# Substitutions in a minibinder against a CheW-like protein

The target is a CheW-like domain-containing protein from Bradymonadaceae.

Target sequence: MELDVIRTRFGPLELAIELHEVSSVLDYGEGQGITLIDPAPRLGLRPLGGGHVGYVEPEFGPPLGIKIGEVHGFEKWTPANILSLPDWIANYLPDVLKGACGSDEKGEIVWLLDLRKLTEQG

Starting binder: MKDKKKKDEDKDFSKETARELAKARAKISIKELKEILKIIKKKGKKESKFEINFLENAIKILEAIINN

The predicted pose of the binder on its target:
């Protein structure tokens, strides 16, 4: 029902990430010795130059660092501000976004990045 | 030697190609979503506010992508 999310500036985008998808959040330099994945080009963006890394422990394979942009906050979303993305609209969006999203008090959509899709392809 | 160099260039070009393909898909999506939005707004029904908001926000994120 409720979601804990990480709010991040991901290049030119404002995105959210579900907190439970990462074990921890690191600065770029703290990820020494792990594979780093930059999802920005898959979205059509320039590579991320800095910010934070989400540490991910997939069910199969070694731990991964995923560049998650510049984290600027943590929020709890309640059912009142969680929206289901209509499937027909979802087909026009990058496939690494989830089928659910947030809505702020102004009605603006906050999109969720799906880290599992990035790790399943790796 | 040329094959080896071309293979390395193909790997680097592949990352740039993936970005450019994602931008190309975004451009197509923007065009189609704008046509859908135009149709929905022309009908002028208040029930369409939810769909209009989603469409406008989807176009906004896709435009931010292609302008990066």
């Amino acid at each position: 029902m409720e979601l804990d999310v990480i709010r991040t500036r991901f290049g030119p985008l404002e995105l959210a990430i579900e907190l439970h998808e990462v074990s921890s959040v690191l600065d770029y330099g703290e990820g020494q010795g792990i594979t780093l994945i930059d999802p920005a080009p898959r979205l059509g963006l320039r590579p991320l130059g800095g910010g934070h890394v989400g540490y991910v422990e997939p069910e199969f394979g070694p731990p991964l660092g995923i560049k998650i942009g510049e984290v600027h906050g943590f929020e709890k979303w309640t059912p009142a501000n969680i929206l289901s993305l209509p499937d027909w609209i979802a087909n026009y969006l990058p496939d690494v976004l989830k089928g659910a999203c947030g809505s702020d008090e102004k009605g603006e959509i906050v999109w969720l990045l799906d880290l599992r899709k990035l790790t399943e392809q790796g | 030697m040329k094959d080896k160099k071309k293979k390395d260039e193909d790997k680097d070009f592949s990352k740039e190609t993936a970005r450019e393909l994602a931008k190309a898909r975004a451009k197509i999506s923007i065009k189609e979503l704008k046509e859908i939005l135009k149709i929905i707004k022309k009908k002028g029904k208040k029930e369409s506010k939810f769909e209009i908001n989603f469409l406008e926000n989807a176009i906004k994120i896709l435009e931010a992508i292609i302008n990066n």

The structures and binding effects described here, however plausible, are computed rather than measured.

## p.Leu55Ile, p.Ile61Leu, p.Asn68Asp

In binder helix 2, Leu55 touches target Trp88 and Ile89, and Ile61 touches target Leu13 and Trp111. Terminal Asn68 hydrogen-bonds to target Arg46. What do these substitutions do?

Prediction: The calculation is indifferent, so the starting design remains the current lead. Asp68 gains a salt bridge to target Arg46 while Ile55 loses target Ile89, possibly offsetting it.

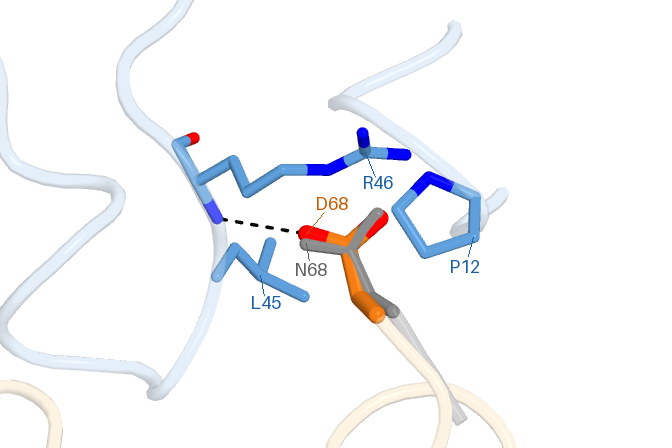
p.Asn68Asp (old side chain gray, new orange) beside target Pro12, Leu45 and Arg46 (blue). Throughout, dashed lines are the polar contacts of just the one model drawn; the description keeps to bonds found in a majority of the models.

## p.Lys6Ala, p.Phe54Ile, p.Ile61Leu, p.Asn68Asp

Binder Lys6 has no steady contact; Phe54, in helix 2, covers a hydrophobic target patch including Leu83, Leu85 and Pro86. Alongside two repeated substitutions, does replacing them matter?

Prediction: The candidate ties with the lead. Ile54 reaches less of the patch but keeps target Leu85, Ile89 and Ile109, which may suffice here.

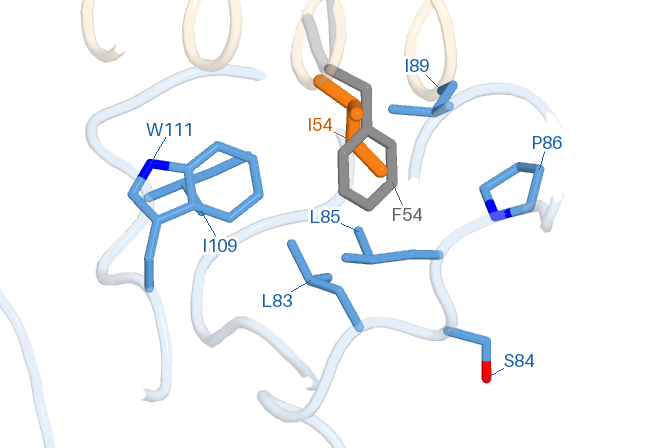
p.Phe54Ile among target Leu83, Leu85, Ile89 and Ile109.

## p.Ala58Gly, p.Leu62Met, p.Asn68Gln

Binder Ala58 and Leu62, in helix 2, touch target Trp111 and Leu93 respectively, and Asn68 bonds to target Arg46. How do their replacements fare?

Prediction: The calculation disfavors them. Met62 adds target Pro94, but Gln68 loses the hydrogen bonds and Gly58 only grazes the target. Glycine may also loosen the helix.

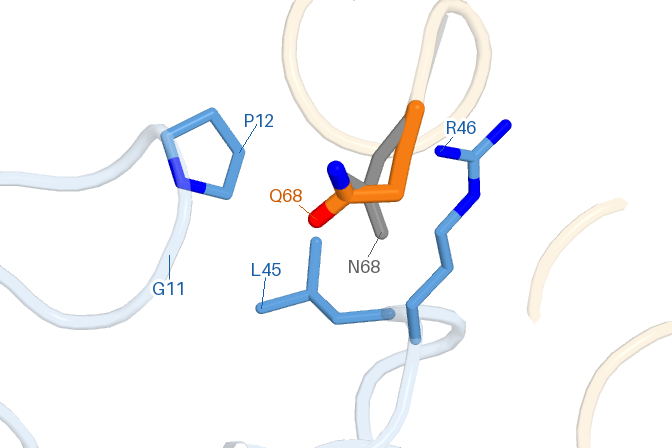
p.Asn68Gln beside target Pro12, Leu45 and Arg46.

## p.Lys11Glu, p.Lys15Glu, p.Asn53Phe, p.Leu55Ile

Both helix 1 lysines lack steady contacts. Binder Asn53 hydrogen-bonds to target Gly107, and Leu55 meets target Trp88 and Ile89. What follows?

Prediction: This candidate is favored and becomes the current lead. Phe53 rests against target Ile109, Glu15 reaches target Pro41, and Ile55 keeps both partners. Added hydrophobic burial may outweigh lost hydrogen bonds, though no substitution is isolated.

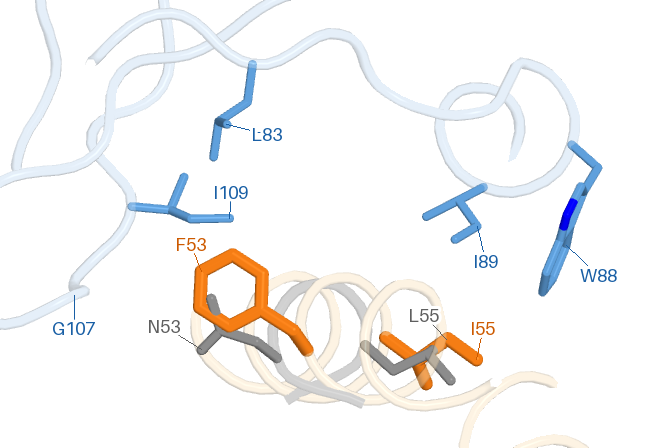
p.Asn53Phe and p.Leu55Ile with target Trp88, Ile89, Gly107 and Ile109.

## p.Glu15Gln, p.Glu32Asp, p.Glu51Ala, p.Ala58Lys

Binder Glu15 touches target Pro41, Glu32 hydrogen-bonds to target Tyr92, and Glu51 grazes target Trp88. Ala58 skims target Ile89, Leu93 and Trp111. What does redistributing charge do?

Prediction: It is strongly disfavored. No reliable binding arrangement emerges, perhaps because Lys58 forces a long, charged side chain into cramped hydrophobic surroundings.

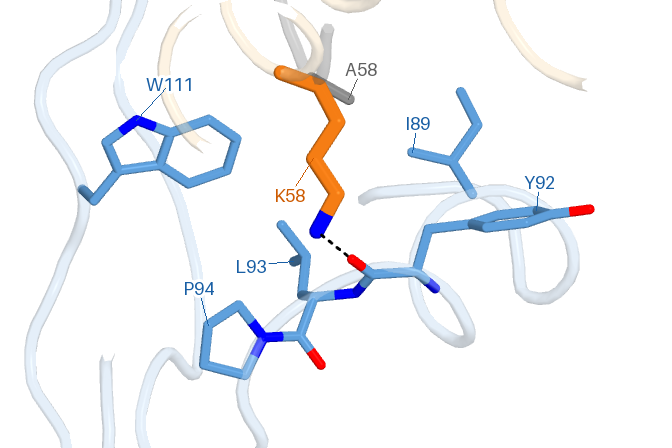
p.Ala58Lys with target Ile89, Leu93 and Trp111.

## p.Asp8Leu, p.Lys23Asn, p.Ala58Tyr

Binder Asp8 has no steady partner, Lys23 touches target Gly44, and Ala58 lies near target Trp111. How does a candidate with an aromatic residue at 58 fare?

Prediction: The calculation strongly disfavors it and cannot place the binder dependably. Bulk at 58 is a plausible cause, though the accompanying substitutions could contribute.

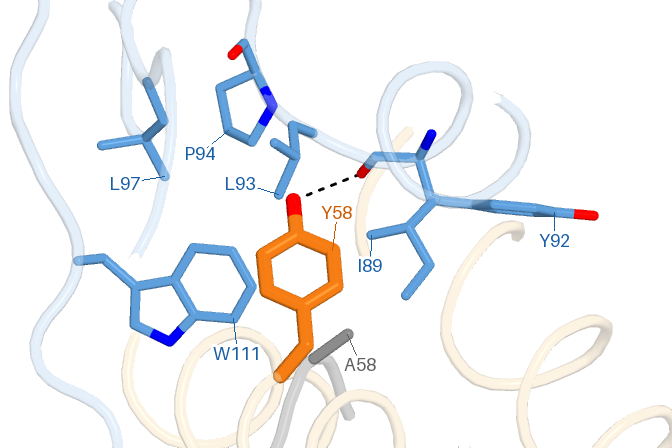
p.Ala58Tyr with target Ile89, Leu93 and Trp111.

## p.Lys4Arg, p.Glu11Asn, p.Glu51Ile

Binder Lys4 and Glu11 lack lasting contacts, while Glu51, in helix 2, brushes target Trp88 and Ile89. Does a hydrophobic replacement help?

Prediction: There is no clear preference. Ile51 settles against both residues, but binder Ala64 loses target Pro12, possibly cancelling the gain.

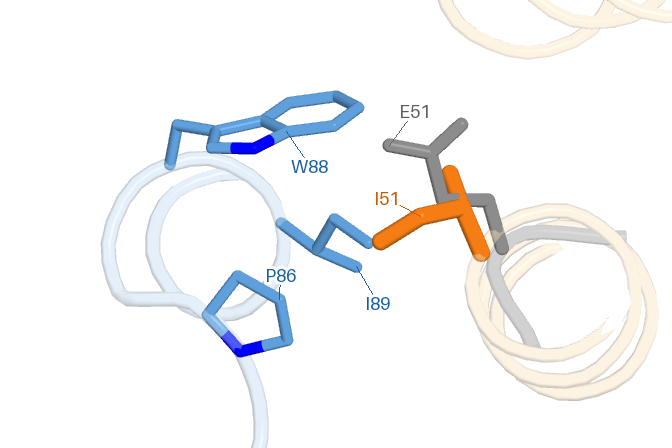
p.Glu51Ile beside target Pro86, Trp88 and Ile89.

## p.Lys4Ile, p.Asp8Arg, p.Ala18Val

Of these binder residues, only Ala18 in helix 1 steadily touches the target, at Arg42. What does enlarging it achieve?

Prediction: The candidate is neither favored nor disfavored. Val18 adds target Pro41, while binder Arg19 loses its backbone hydrogen bond to that proline, suggesting an even trade.

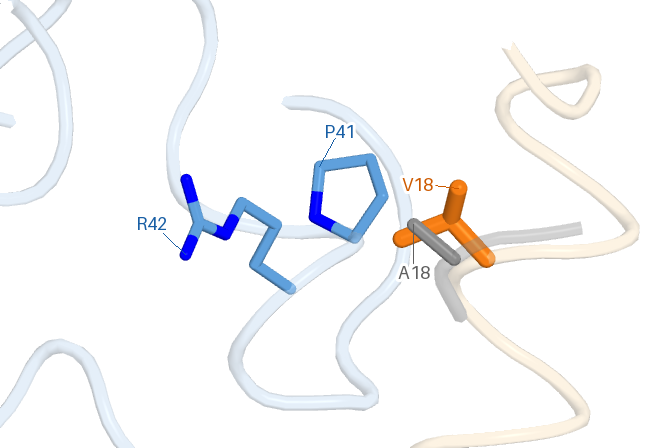
p.Ala18Val beside target Pro41 and Arg42.

## p.Glu15Asp, p.Ala22Val, p.Ile61Leu

Binder Glu15 sits near target Asp38, Ala22 in helix 1 skims target Pro41 through Gly44, and Ile61 touches target Leu13 and Trp111. Do these conservative substitutions register?

Prediction: The calculation favors them, and all three enter the current lead. Val22 fits against target Arg42, Leu43 and Gly44, Leu61 adds target Leu93, and Asp15 avoids the like charge. Leu61 appeared in earlier ties, so the helix 1 changes may matter more.

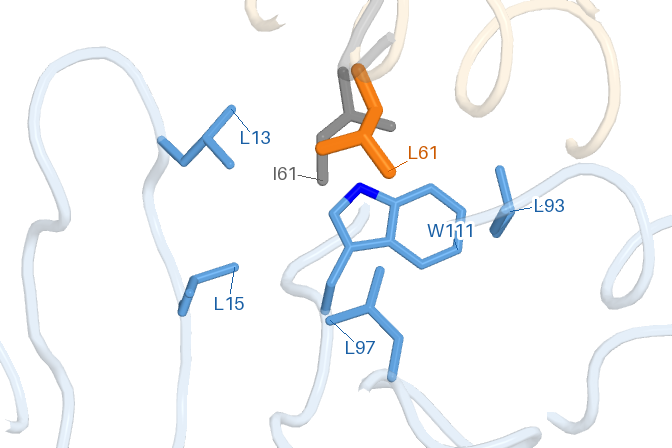
p.Ile61Leu among target Leu13, Leu93 and Trp111.

## p.Arg19Asn, p.Glu32Asp, p.Phe53Leu, p.Phe54Met

In helix 1, binder Arg19 spans target Pro41 and Gly44 through Arg46, and Glu32 bonds to target Tyr92. Both phenylalanines touch target Leu83 and Ile109. How do smaller side chains compare?

Prediction: They are disfavored. Asp32 loses the hydrogen bond, Leu53 hardly reaches the target, and Met54 gives up target Pro86. Shorter reach and lost ring surface probably both contribute.

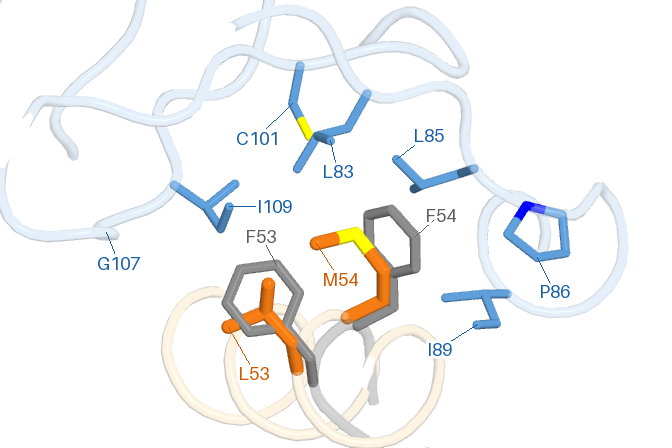
p.Phe54Met and p.Phe53Leu with target Leu83, Leu85, Pro86 and Ile109.

## p.Val22Glu, p.Glu51Asp, p.Phe54Tyr, p.Ala58Ser

Binder Val22 meets target Arg42 through Gly44, Phe54 covers the target's Leu85 patch, and Glu51 and Ala58 graze target Ile89. What does added polarity do?

Prediction: The calculation rates it about level with the lead. Glu22 retains target Arg42 and Leu43, and Tyr54 keeps most of the patch. Ser58 is presumably small enough to fit.

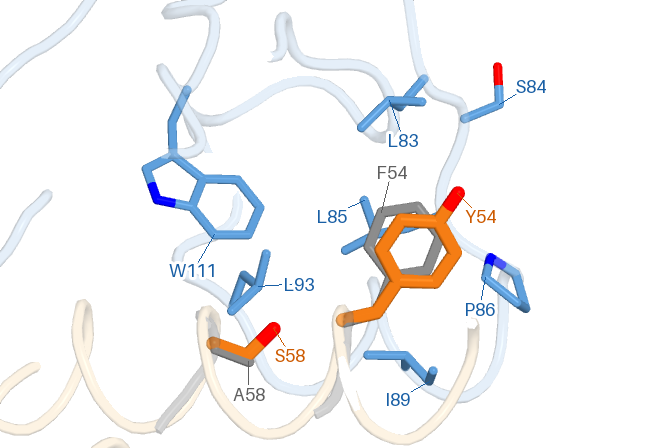
p.Phe54Tyr and p.Ala58Ser with target Leu85, Ile89, Leu93 and Trp111.

## p.Arg19Ala, p.Glu32Gln, p.Asn57Asp

Binder Arg19 lies along the target loop near like-charged Arg46. Glu32 hydrogen-bonds to target Tyr92, and Asn57, in helix 2, to the target's Ile109 backbone. Is changing these charges useful?

Prediction: The candidate is disfavored. Both hydrogen bonds vanish and Ala19 loses target Leu45 and Arg46, apparently outweighing any relief from repulsion.

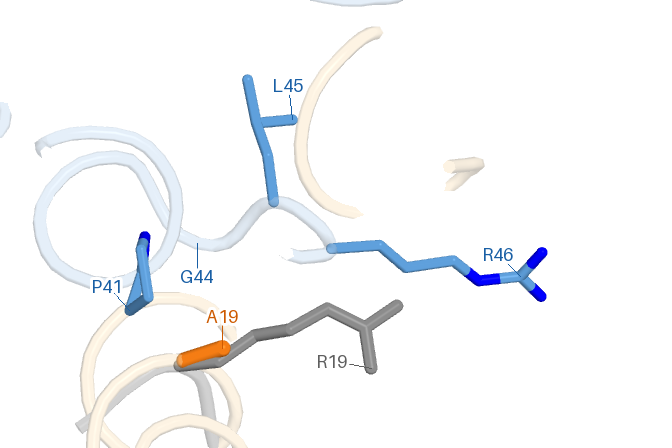
p.Arg19Ala beside target Pro41, Gly44, Leu45 and Arg46.

## p.Leu21Ser, p.Lys42Ala, p.Glu51Ile, p.Ile66Val

Binder Leu21, Lys42 and Ile66 are helical residues without steady target contacts; Glu51 brushes target Trp88 and Ile89. Do such peripheral substitutions count?

Prediction: The calculation disfavors them. Ile51 leans on target Trp88 and binder Leu61 loses target Leu93, but the contacts offer no clear explanation. Since Ile51 appeared in an earlier tie, the others may disturb the binder's fold.

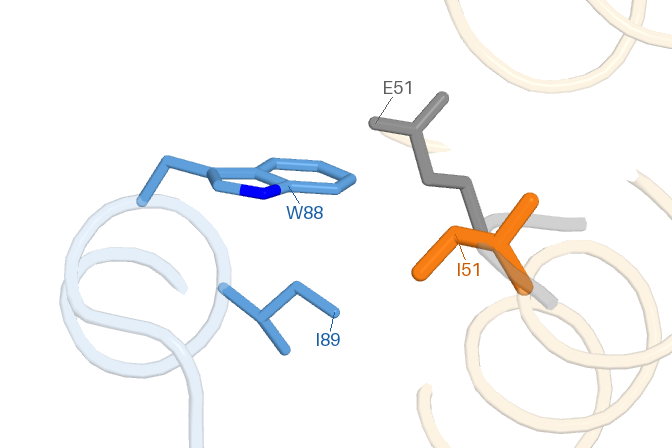
p.Glu51Ile beside target Trp88 and Ile89.

## p.Val22Ile, p.Phe54Leu, p.Asn57Gln, p.Ala64Lys

Binder Val22 touches target Leu43, Phe54 the target's Leu85 patch, Asn57 target Ile109, and Ala64 target Pro12. What does reshaping these contacts bring?

Prediction: The result is disfavored. Gln57 keeps the hydrogen bond, but Ile22 loses target Leu43, and Leu54 touches only target Pro86 and Ile89. Reduced hydrophobic coverage is a likely reason.

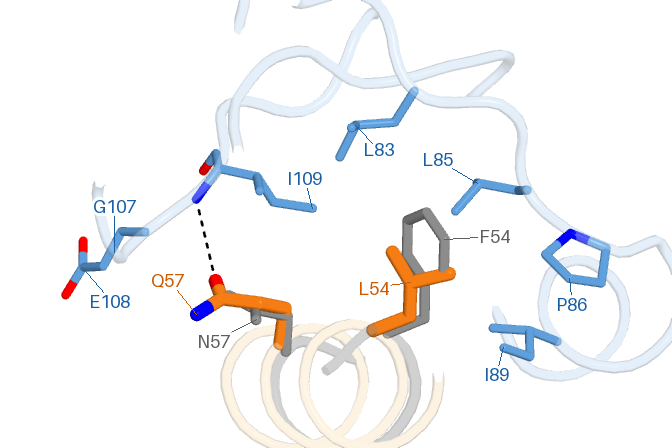
p.Phe54Leu and p.Asn57Gln with target Leu85, Pro86, Glu108 and Ile109.

## p.Phe50Tyr, p.Leu61Phe, p.Asn68Val

Binder Phe50 now lacks steady contacts, Leu61 meets target Leu13, Leu93 and Trp111, and Asn68 touches target Pro12 and Leu45. How does this trio compare?

Prediction: The calculation sees little difference. Phe61 trades target Leu93 for Pro94 and Leu97, suggesting room for a ring, while Val68 keeps only target Pro12.

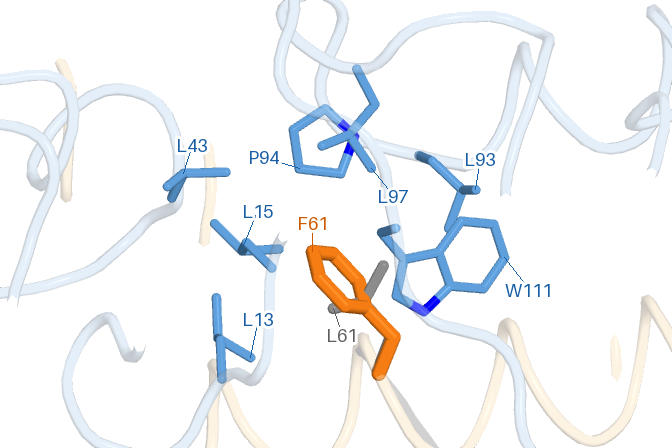
p.Leu61Phe among target Leu13, Pro94, Leu97 and Trp111.

## p.Glu51Gln, p.Phe53Trp, p.Phe54Arg

Binder Glu51 grazes target Trp88, while Phe53 and Phe54 share target Leu83 and Ile109. What comes of a larger ring beside a positive charge?

Prediction: The combination is disfavored. Trp53 gains contacts, including a hydrogen bond to target Gly107, but Arg54 abandons target Leu83, Leu85 and Ile109. Charge probably suits that hydrophobic patch poorly.

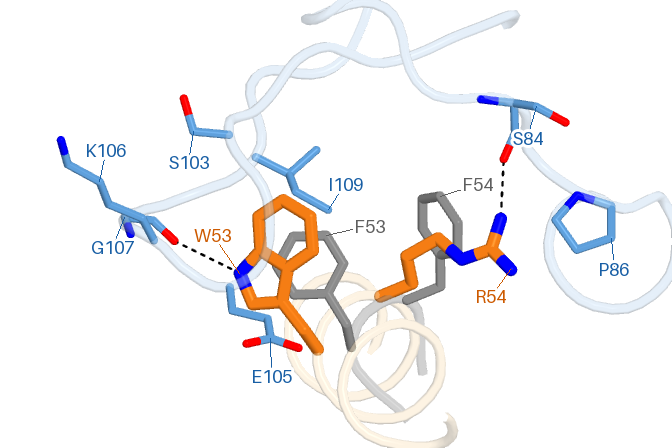
p.Phe53Trp and p.Phe54Arg with target Pro86, Glu105, Gly107 and Ile109.

## p.Lys11Glu, p.Lys15Asp, p.Ala22Val, p.Asn53Phe, p.Leu55Ile, p.Ile61Leu

These substitutions, carried forward from the two favored candidates, give the best predicted design overall, with a confidently modelled interface.

Final binder: MKDKKKKDEDEDFSDETARELVKARAKISIKELKEILKIIKKKGKKESKFEIFFIENAIKLLEAIINN

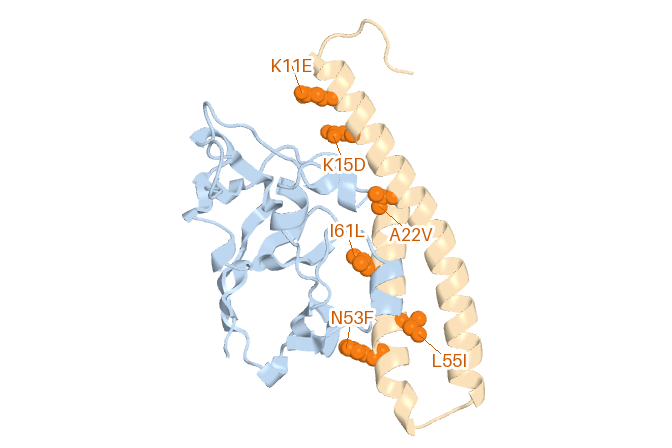
The final complex, with the target pale blue, the binder pale orange and substituted side chains as orange spheres.

On binder helix 2, the predictions favor hydrophobic side chains: phenylalanines at 53 and 54 against target Leu83 and Ile109, an aliphatic residue at 55 against target Trp88, and leucine or a similarly nonpolar residue at 61 against target Leu13 and Trp111. Position 58 appears to need something small, such as alanine or serine.

On helix 1, they favor Asp15, Arg19 and Val22 along target Pro41 through Arg46. They also favor keeping the hydrogen bonds from binder Glu32 to target Tyr92 and from binder Asn57 to target Ile109.

Because substitutions come in groups, individual blame is uncertain, but the predictions argue against bulk or glycine at binder position 58, shortening Arg19, replacing Glu32, and leucine, methionine or arginine at 54, where tyrosine and isoleucine appear tolerated.